# Mutations in a helical minibinder against 6-carboxy-5,6,7,8-tetrahydropterin synthase

Target sequence: MSSSYRVRVYKEAFDFSAGHFITYKSECESIHGHNYRVEVQLAGDIGPDRYVYNFSDLKPVVKDECNQLDHRMLLAMKNPLIEYRQTETEVEARFEKRRYVFPLEEVALLPVENTTAEELAAYLAKRIRGRLAAQLRPELPNLHFLEVGVEEQPGQMAYYSEEW

Starting binder sequence: SKERRRKKLEQIAKDFFDYALLYLEQELQRNAGNPKKDLKPLEKMIKKTKEFKKYIAKQIKKLN

Predicted starting complex, target first:
């Protein structure tokens, strides 16, 4: 796999504001939130039209995935220290004696173990990769690299990278 | 080459099925607490999608 051409999308509109909490060394932090920003890089060969991927096809995917997390409480449904109980309208998260209850429509139920910037980047990468595949673009077979960056505060950036 | 094309086809198929499963499994999770919704059709779709993913992967490996 050789190096190739690369494109990056990053702008203020690729953001989401969300609440969360993580577990660390068997403790659970208090609920708080961040104004996250997202960037996405693709690399691949260029075809007859001499570009890696159409920005008009990439940007709406990134924006929509950000919108799905925006104004949500992010819940790590695979966290081994958090007990979750769902009803028709609510989700309860319990850590030891600490209990939170959220309206179901106000949460993002994420298949991650912790809502760290690293795991959010990997989650978004999986979502974006699949949505690009579903676009069925002729450029898709030429792609061989995806990277997603998640910035939870200015200057605190986590990346997930994968080669295809 | 034929091997390069086969690997790209494997990648495309895997990516699409993994996306479909991620979507379906998140939908299953969102409805897990709803007693008024029959989840068996969704569970069946997830199972069939996993089976089809395996089937397609085998067919691609048979390509010469």
């Amino acid at each position: 796999m050789s190096s190739s051409y690369r494109v990056r999308v990053y702008k203020e509109a690729f953001d989401f504001s969300a609440g969360h909490f993580i577990t660390y060394k068997s403790e659970c932090e208090s609920i708080h939130g961040h104004n996250y920003r997202v960037e996405v890089q693709l690399a691949g060969d260029i075809g007859p039209d001499r570009y890696v991927y159409n920005f008009s096809d990439l940007k709406p995917v990134v924006k929509d995935e950000c919108n799905q997390l925006d104004h949500r409480m992010l819940l790590a449904m695979k966290n081994p220290l958090i007990e979750y109980r769902q009803t028709e309208t609510e989700v309860e998260a319990r850590f030891e004696k600490r209990r939170y209850v959220f309206p179901l429509e106000e949460v993002a139920l994420l298949p991650v173990e912790n809502t760290t910037a690293e795991e959010l980047a990997a989650y978004l990468a999986k979502r974006i990769r699949g949505r690009l595949a579903a676009q069925l673009r002729p450029e898709l077979p030429n792609l061989h690299f995806l990277e997603v960056g998640v910035e939870e505060q200015p200057g605190q950036m986590a990346y997930y990278s994968e080669e295809w | 080459s034929k091997e390069r094309r086969r690997k790209k086809l494997e990648q495309i198929a895997k990516d699409f099925f993994d996306y479909a499963l991620l979507y379906l499994e998140q939908e299953l999770q969102r409805n897990a607490g709803n007693p008024k919704k029959d989840l068996k059709p969704l569970e069946k779709m997830i199972k069939k999608t996993k089976e089809f993913k395996k089937y397609i992967a085998k067919q691609i490996k048979k390509l010469n």

The target was 6-carboxy-5,6,7,8-tetrahydropterin synthase from an unclassified Chloroflexota organism, possibly a single domain of it. All structures and binding effects reported here were computed, not measured.

The 64-residue binder had two helices joined by a loop. Its first helix ran from target Pro141 and Trp164, along the target helix spanning Tyr123 to Ala134, to target Met77, Gln86 and Leu109. Its loop met target Glu88. Each step mutated the baseline, the best binder so far, and was compared with it.

## The first helix near target Met77 and Leu109

Step 1 introduced Gln29Phe. Binder Gln29 had rested against target Met77 and Leu109 and hydrogen-bonded to Gln86. According to the prediction, the mutation made the binder better at holding the target, and it entered the baseline. The ring kept those neighbours and the backbone hydrogen bond, and also reached target Tyr84. Covering this largely nonpolar patch probably outweighed the lost side-chain hydrogen bond.

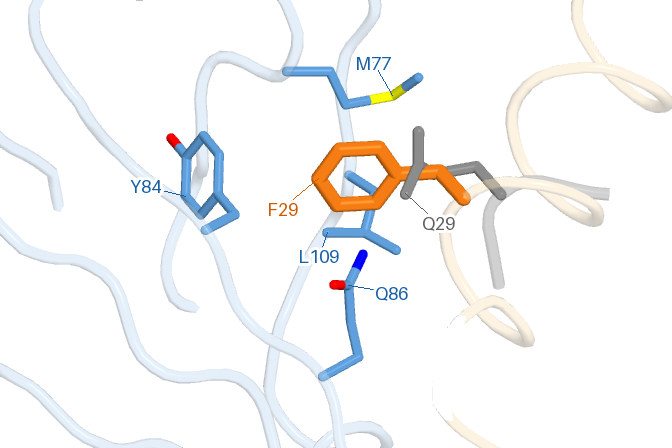
Gln29Phe beside target Met77, Tyr84, Gln86 and Leu109, with the old side chain gray, the new one orange and target residues blue. Only one of the repeated predictions is pictured each time, with dashes for its possible hydrogen bonds; the discussion ignores those that don't recur across predictions.

Step 2 combined Leu22Ile, Phe29Gln and Ala57Asp. Binder Leu22 had touched target Pro111, Lys126 and Arg127, Phe29 had covered the Met77 patch, and Ala57 had no stable contact. Predicted binding fell sharply, and no reliable complex emerged. Losing the ring probably contributed, although the starting binder had docked with glutamine there.

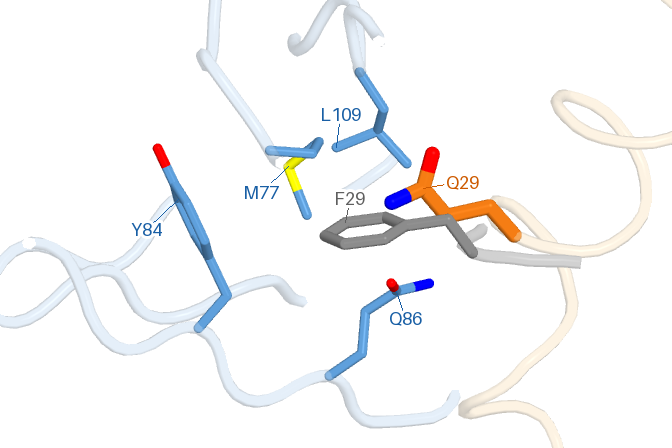
Phe29Gln with target Met77, Tyr84, Gln86 and Leu109.

Step 3 paired Lys14Glu, at a position without lasting target contact, with Phe29Asn on the same patch. There was reason to expect much weaker binding. The binder could not be placed with confidence, plausibly because short, polar asparagine covered the patch poorly, though the charge reversal may also have mattered.

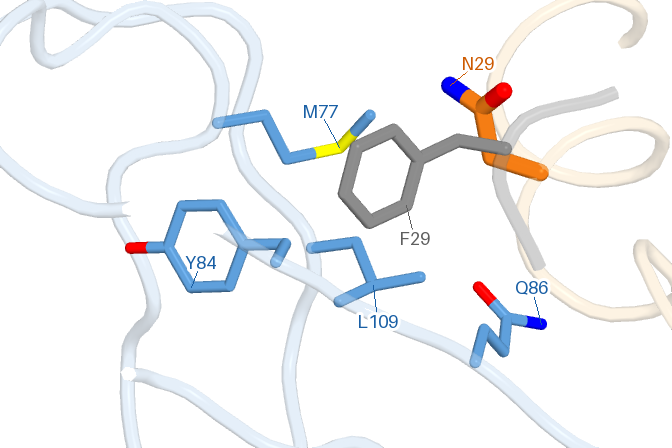
Phe29Asn with target Met77, Tyr84, Gln86 and Leu109.

Step 4 tested Phe29His alone, exchanging the ring that lay against target Met77, Tyr84 and Leu109. The variant looked like a far worse binder than the baseline in the model, with no dependable placement. A smaller, more polar ring was apparently no substitute for phenylalanine.

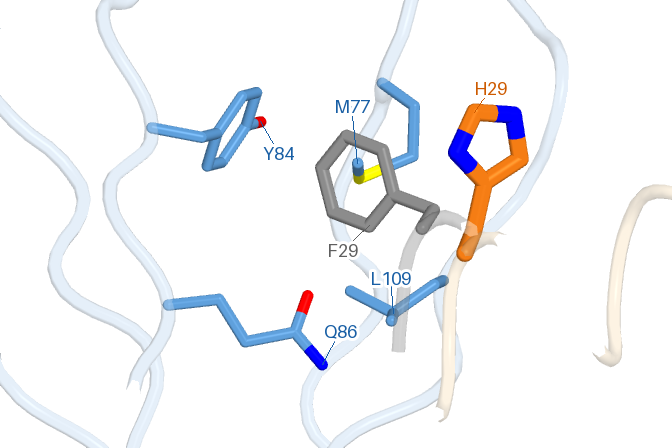
Phe29His with target Met77, Tyr84, Gln86 and Leu109.

Step 5 combined Lys8Glu, Gln26Phe and Phe29His. Binder Lys8 had hydrogen-bonded to the backbone of target Leu143, and Gln26 to Tyr123 and the Leu109 backbone. The predicted grip loosened greatly, leaving the binding mode uncertain. Phe29His alone had done as much, so the other mutations could not be judged.

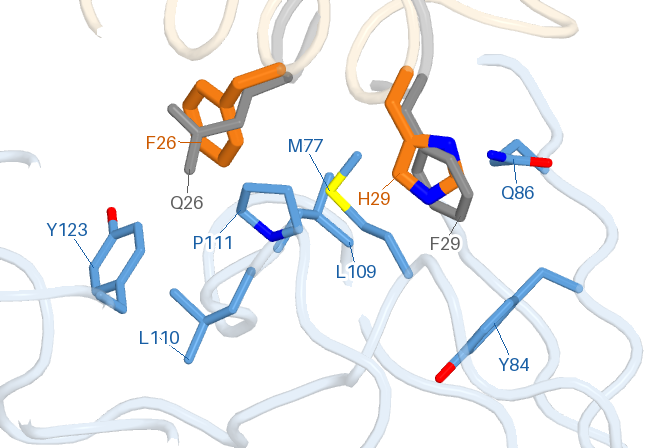
Phe29His and Gln26Phe overlaid on the earlier pose, near target Met77, Leu109, Pro111 and Tyr123.

## The first helix from target Trp164 to Met77

Step 6 made Asp15Asn, Glu25Val and Phe29Leu. Binder Asp15 had formed a salt bridge with target Arg129 and a hydrogen bond with Trp164, while Glu25 only grazed Met77, beside Phe29. All told, the variant was predicted to bind far more weakly. No convincing complex formed; a smaller side chain at 29 and valine's low helix propensity were possible causes.

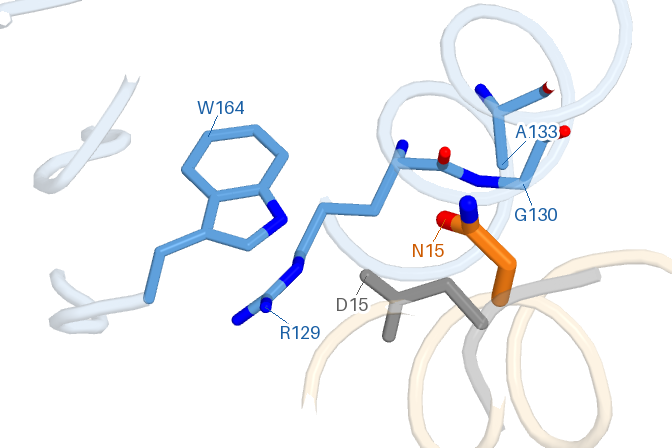
Asp15Asn overlaid on the earlier pose, near target Arg129 and Trp164.

Step 7 introduced Lys8Met, replacing the lysine bonded to the backbone of target Leu143. According to the prediction, the binder was no better or worse at holding the target, and the baseline stayed. Methionine lay against target Pro141, while binder Ile12 lost that contact. The new nonpolar contact may have offset the losses.

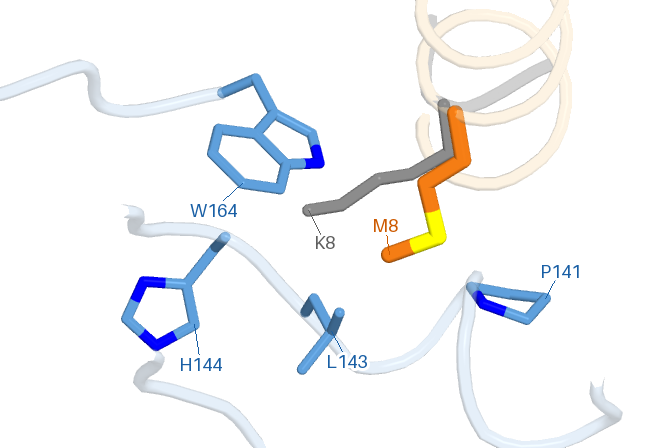
Lys8Met with target Pro141, Leu143, His144 and Trp164.

Step 8 paired Ile12Lys with Asp15Lys. Binder Ile12 had sat against target Leu140 and Pro141, and Asp15 against Arg129. The pair pushed predicted binding steeply downward, with no trustworthy pose. One lysine brought charge to a nonpolar surface and the other faced an arginine, so either could have been responsible.

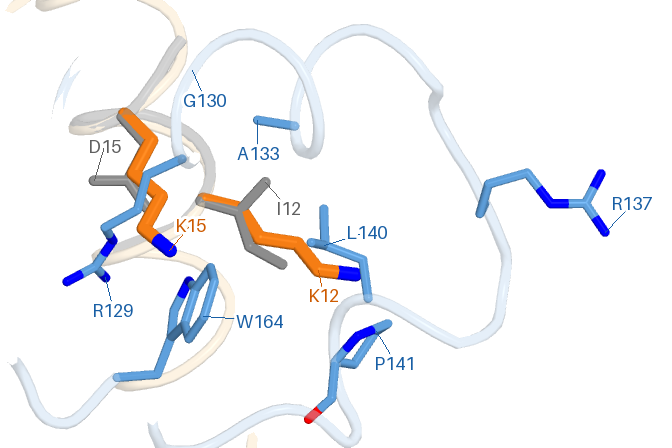
Asp15Lys and Ile12Lys overlaid on the earlier pose, near target Arg129, Leu140 and Pro141.

Step 9 combined Phe16Ala, Leu22Ala and Phe29Tyr. Binder Phe16 had touched target Ala134, Leu22 the Lys126 and Arg127 region, and Phe29 the Met77 patch. There was reason to expect much weaker binding. Binder Ala16 met target Ala133 instead, Ala22 scarcely reached Arg127, and Tyr29 missed Tyr84. Binder Gln26 also lost its bond to target Tyr123. Reduced packing along the helix was a likely cause.

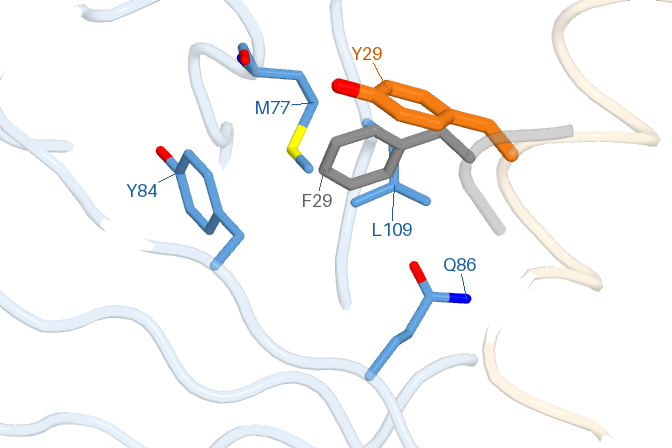
Phe29Tyr with target Met77, Tyr84, Gln86 and Leu109.

Step 10 made Asp15Ser, Glu25Trp and Phe29Val, changing the partner of target Arg129 and both residues near Met77. In the model, the variant looked neither better nor worse than the baseline, and it was not kept. Binder Ser15 hydrogen-bonded to target Arg129. Val29 packed only against target Leu109, but Trp25 covered Met77, Leu110 and Pro111, suggesting that bulk one helical turn away could compensate for the missing phenylalanine.

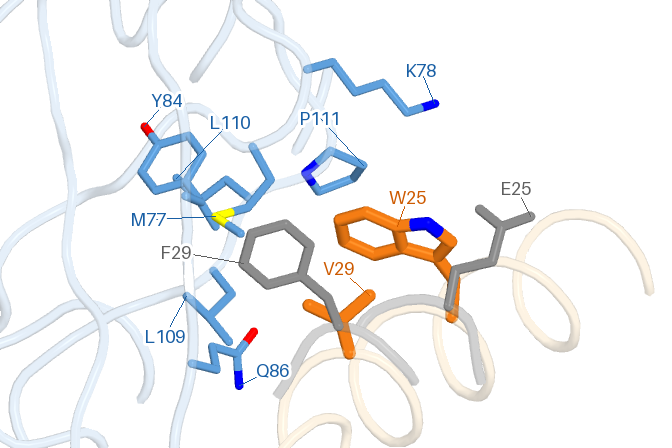
Phe29Val and Glu25Trp with target Met77, Leu109, Leu110 and Pro111.

Step 11 combined Asp15Ala, Leu22Ile and Ala32Leu. Binder Asp15 had paired with target Arg129, Leu22 had touched Pro111, Lys126 and Arg127, and Ala32 had brushed Gln86. The predicted grip tightened, and all three mutations entered the baseline. Ala15 still touched target Arg129, Ile22 added Tyr123, and Leu32 gained packing and a backbone hydrogen bond with Gln86. Binder Lys14 formed a salt bridge with target Glu162. No mutation could be credited alone, but the salt bridge at binder position 15 appeared dispensable.

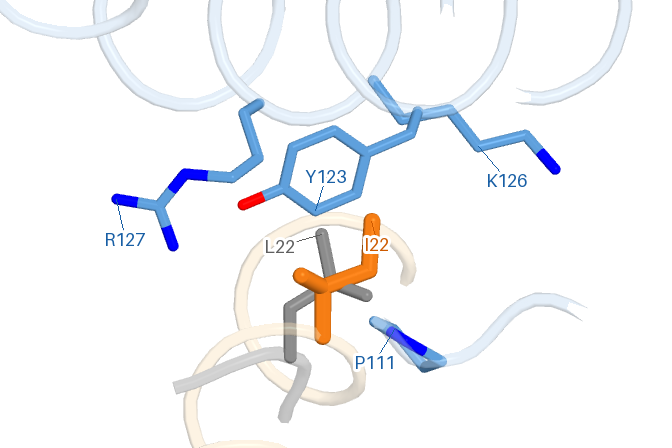
Leu22Ile with target Pro111, Tyr123, Lys126 and Arg127.

Step 12 made Lys8Leu, Ala15Trp and Phe29Ile. Binder Lys8 had bonded to the backbone of target Leu143 and Trp164, Ala15 had touched Arg129, and Phe29 had met Met77, Leu109 and Pro111. All told, the variant was predicted to bind far more weakly. The binder shifted: Leu8 met target Pro141, Trp15 met Arg129, Ala133 and Trp164, and Ile29 kept only Leu109. Added bulk at 15 and reduced coverage at 29 may have displaced the helix.

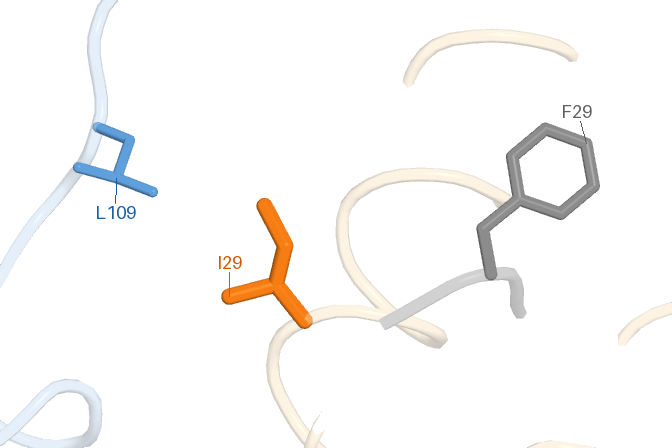
Phe29Ile beside target Leu109, with the old binder overlaid on the new pose.

## The binder loop and flanking helices

Step 13 paired Arg30Leu with Gly33Tyr. Binder Arg30 had lightly touched target Gln86, Leu104 and Leu109, and the Gly33 backbone had bonded to Gln86 and Glu88. According to the prediction, the binder became much worse at holding the target. Leu30 barely reached target Leu109, and Tyr33 lay against Gln86, Thr87 and Glu88. Backbone bonds from binder positions 32 and 33 disappeared, perhaps contributing to the decline.

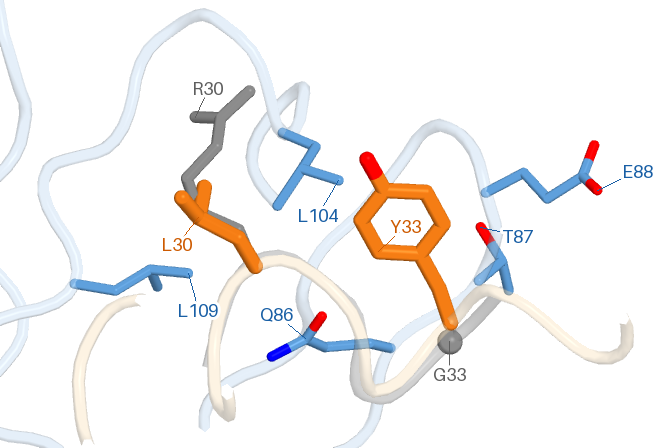
Gly33Tyr and Arg30Leu with target Gln86, Thr87, Glu88, Leu104 and Leu109.

Step 14 combined Ile22Phe, Phe29Met and Arg30Met. Binder Ile22 had fitted among target Pro111, Tyr123, Lys126 and Arg127, while Phe29 and Arg30 bordered Leu109. The mutations drove predicted binding far downward, and no credible pose remained. Crowding at 22 or loss of the ring or arginine could each have explained this.

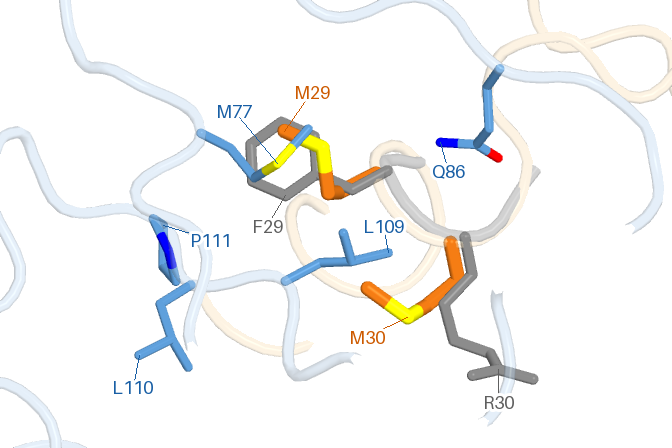
Phe29Met and Arg30Met overlaid on the earlier pose, near target Met77, Gln86 and Leu109.

Step 15 made Gly33Val, Tyr55Trp and Gln59Glu. Binder Gly33 had bonded to target Gln86 and Glu88, whereas Tyr55 and Gln59, on the second helix, had no persistent contact. There was reason to expect stronger binding, and all three were carried forward. Val33 traded its backbone bonds for packing against target Gln86 and Thr87, Trp55 reached Leu136 and Leu140, and Glu59 stayed clear. Recruiting the second helix to a nonpolar surface was a plausible, though unisolated, cause.

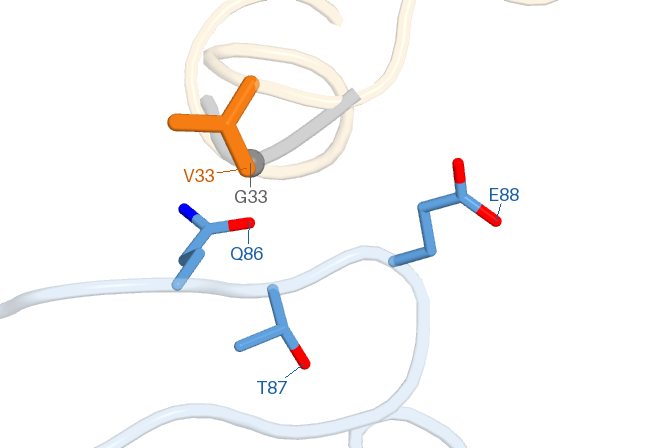
Gly33Val with target Gln86, Thr87 and Glu88.

Step 16 paired Arg30Leu with Glu51Leu. Binder Arg30 now hydrogen-bonded to the backbone of target Leu104, and Glu51 skimmed Leu136. The modelled variant looked like a far worse binder than the baseline. Leu30 lay against target Gln86, Leu104 and Leu109 but could not supply that bond, and Leu51 gained little. The recurrence of Arg30Leu suggested that arginine mattered, although it was never replaced alone.

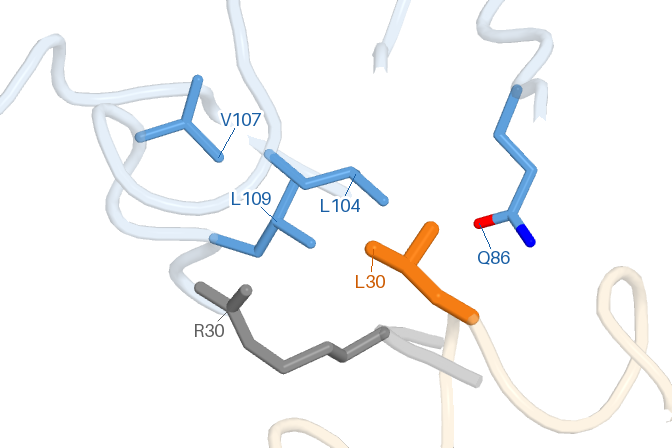
Arg30Leu with target Gln86, Leu104, Val107 and Leu109.

Step 17 combined Ile12Leu, Gln26Tyr and Asn34His. Binder Ile12 had touched target Leu140, Pro141 and Trp164, Gln26 had bonded to Leu109, Tyr123 and Arg127, and Asn34 had grazed Glu88. The predicted grip loosened markedly, with no well-defined complex. Replacing the glutamine's hydrogen-bonding amide with a bulky ring was a likely contributor.

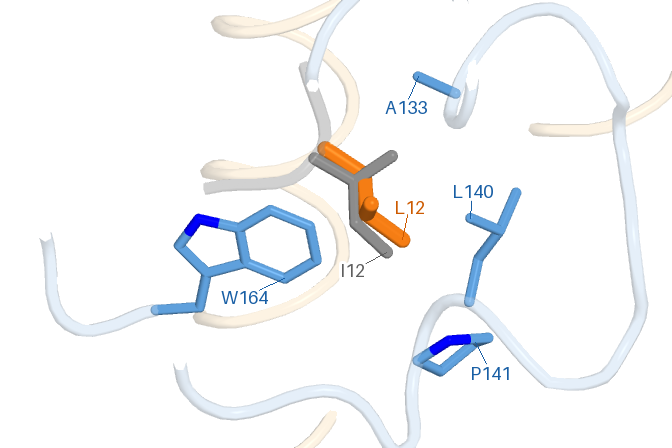
Ile12Leu with target Ala133, Leu140, Pro141 and Trp164.

Step 18 paired Asp18Glu with Asp38Ala. Binder Asp18 had sat near the like-charged target Glu162, and Asp38 had no regular target contact. All told, the variant was predicted to bind more strongly, and it became the baseline. The longer Glu18 reached target Lys126 while remaining near Glu162, and Ala38 made no steady contact. Binder Lys14 lost its salt bridge, so contacts explained the gain only partly; both new residues also favor helices more than aspartate does.

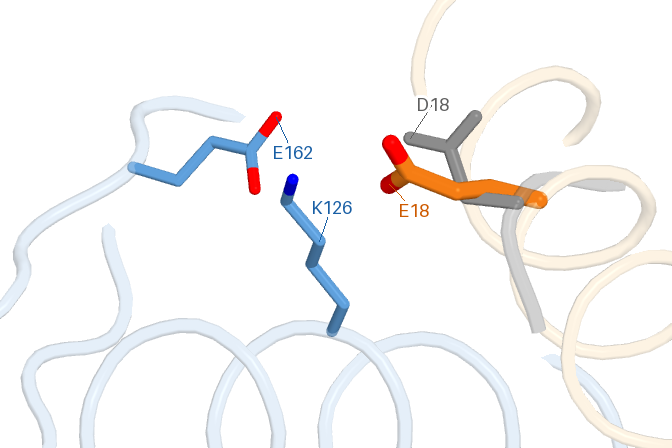
Asp18Glu with target Lys126 and Glu162.

## What the predictions favored at this site

The best design carried Asp15Ala, Asp18Glu, Leu22Ile, Gln29Phe, Ala32Leu, Gly33Val, Asp38Ala, Tyr55Trp and Gln59Glu. It was predicted to bind far better than the starting binder, with a confidently modelled interface.

Final binder sequence: SKERRRKKLEQIAKAFFEYALIYLEQELFRNLVNPKKALKPLEKMIKKTKEFKKWIAKEIKKLN

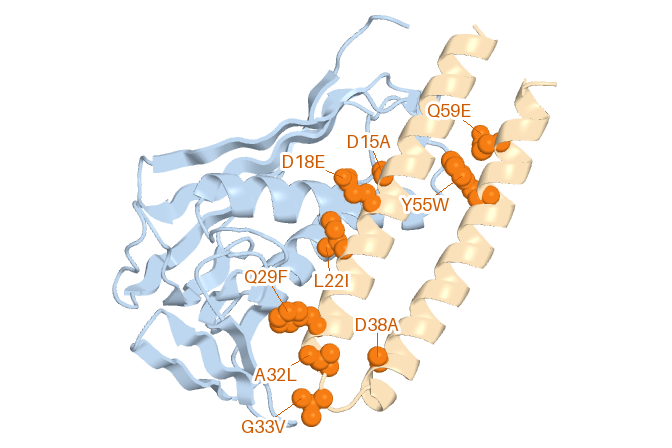
The final complex, with the target pale blue, the binder pale orange and side chains differing from the start shown as orange spheres.

The predictions favored nonpolar coverage at both ends of the site. Phenylalanine at binder position 29, against target Met77, Tyr84 and Leu109, was the only improvement isolated to one mutation. At the other end, binder Ile12 and Trp55 covered target Leu136, Leu140 and Pro141. Between them, the favored binder had a small residue at 15 facing target Arg129, glutamate at 18 beside Lys126, and a branched aliphatic residue at 22. Binder Phe16 and Tyr19 lined the target helix, and Val33 met the Gln86 to Glu88 segment.

The favored polar anchors were binder Gln26, bonding to target Leu109, Tyr123 and Arg127, and binder Arg30, bonding to the Leu104 and Val107 backbone. Binder position 8 tolerated lysine or methionine.

The predictions argued against histidine at 29, or other smaller residues there without compensating bulk nearby. On evidence from combined mutations only, they also disfavored aromatic rings at 26, nonpolar replacements at 30, lysines at 12 and 15, and tryptophan at 15.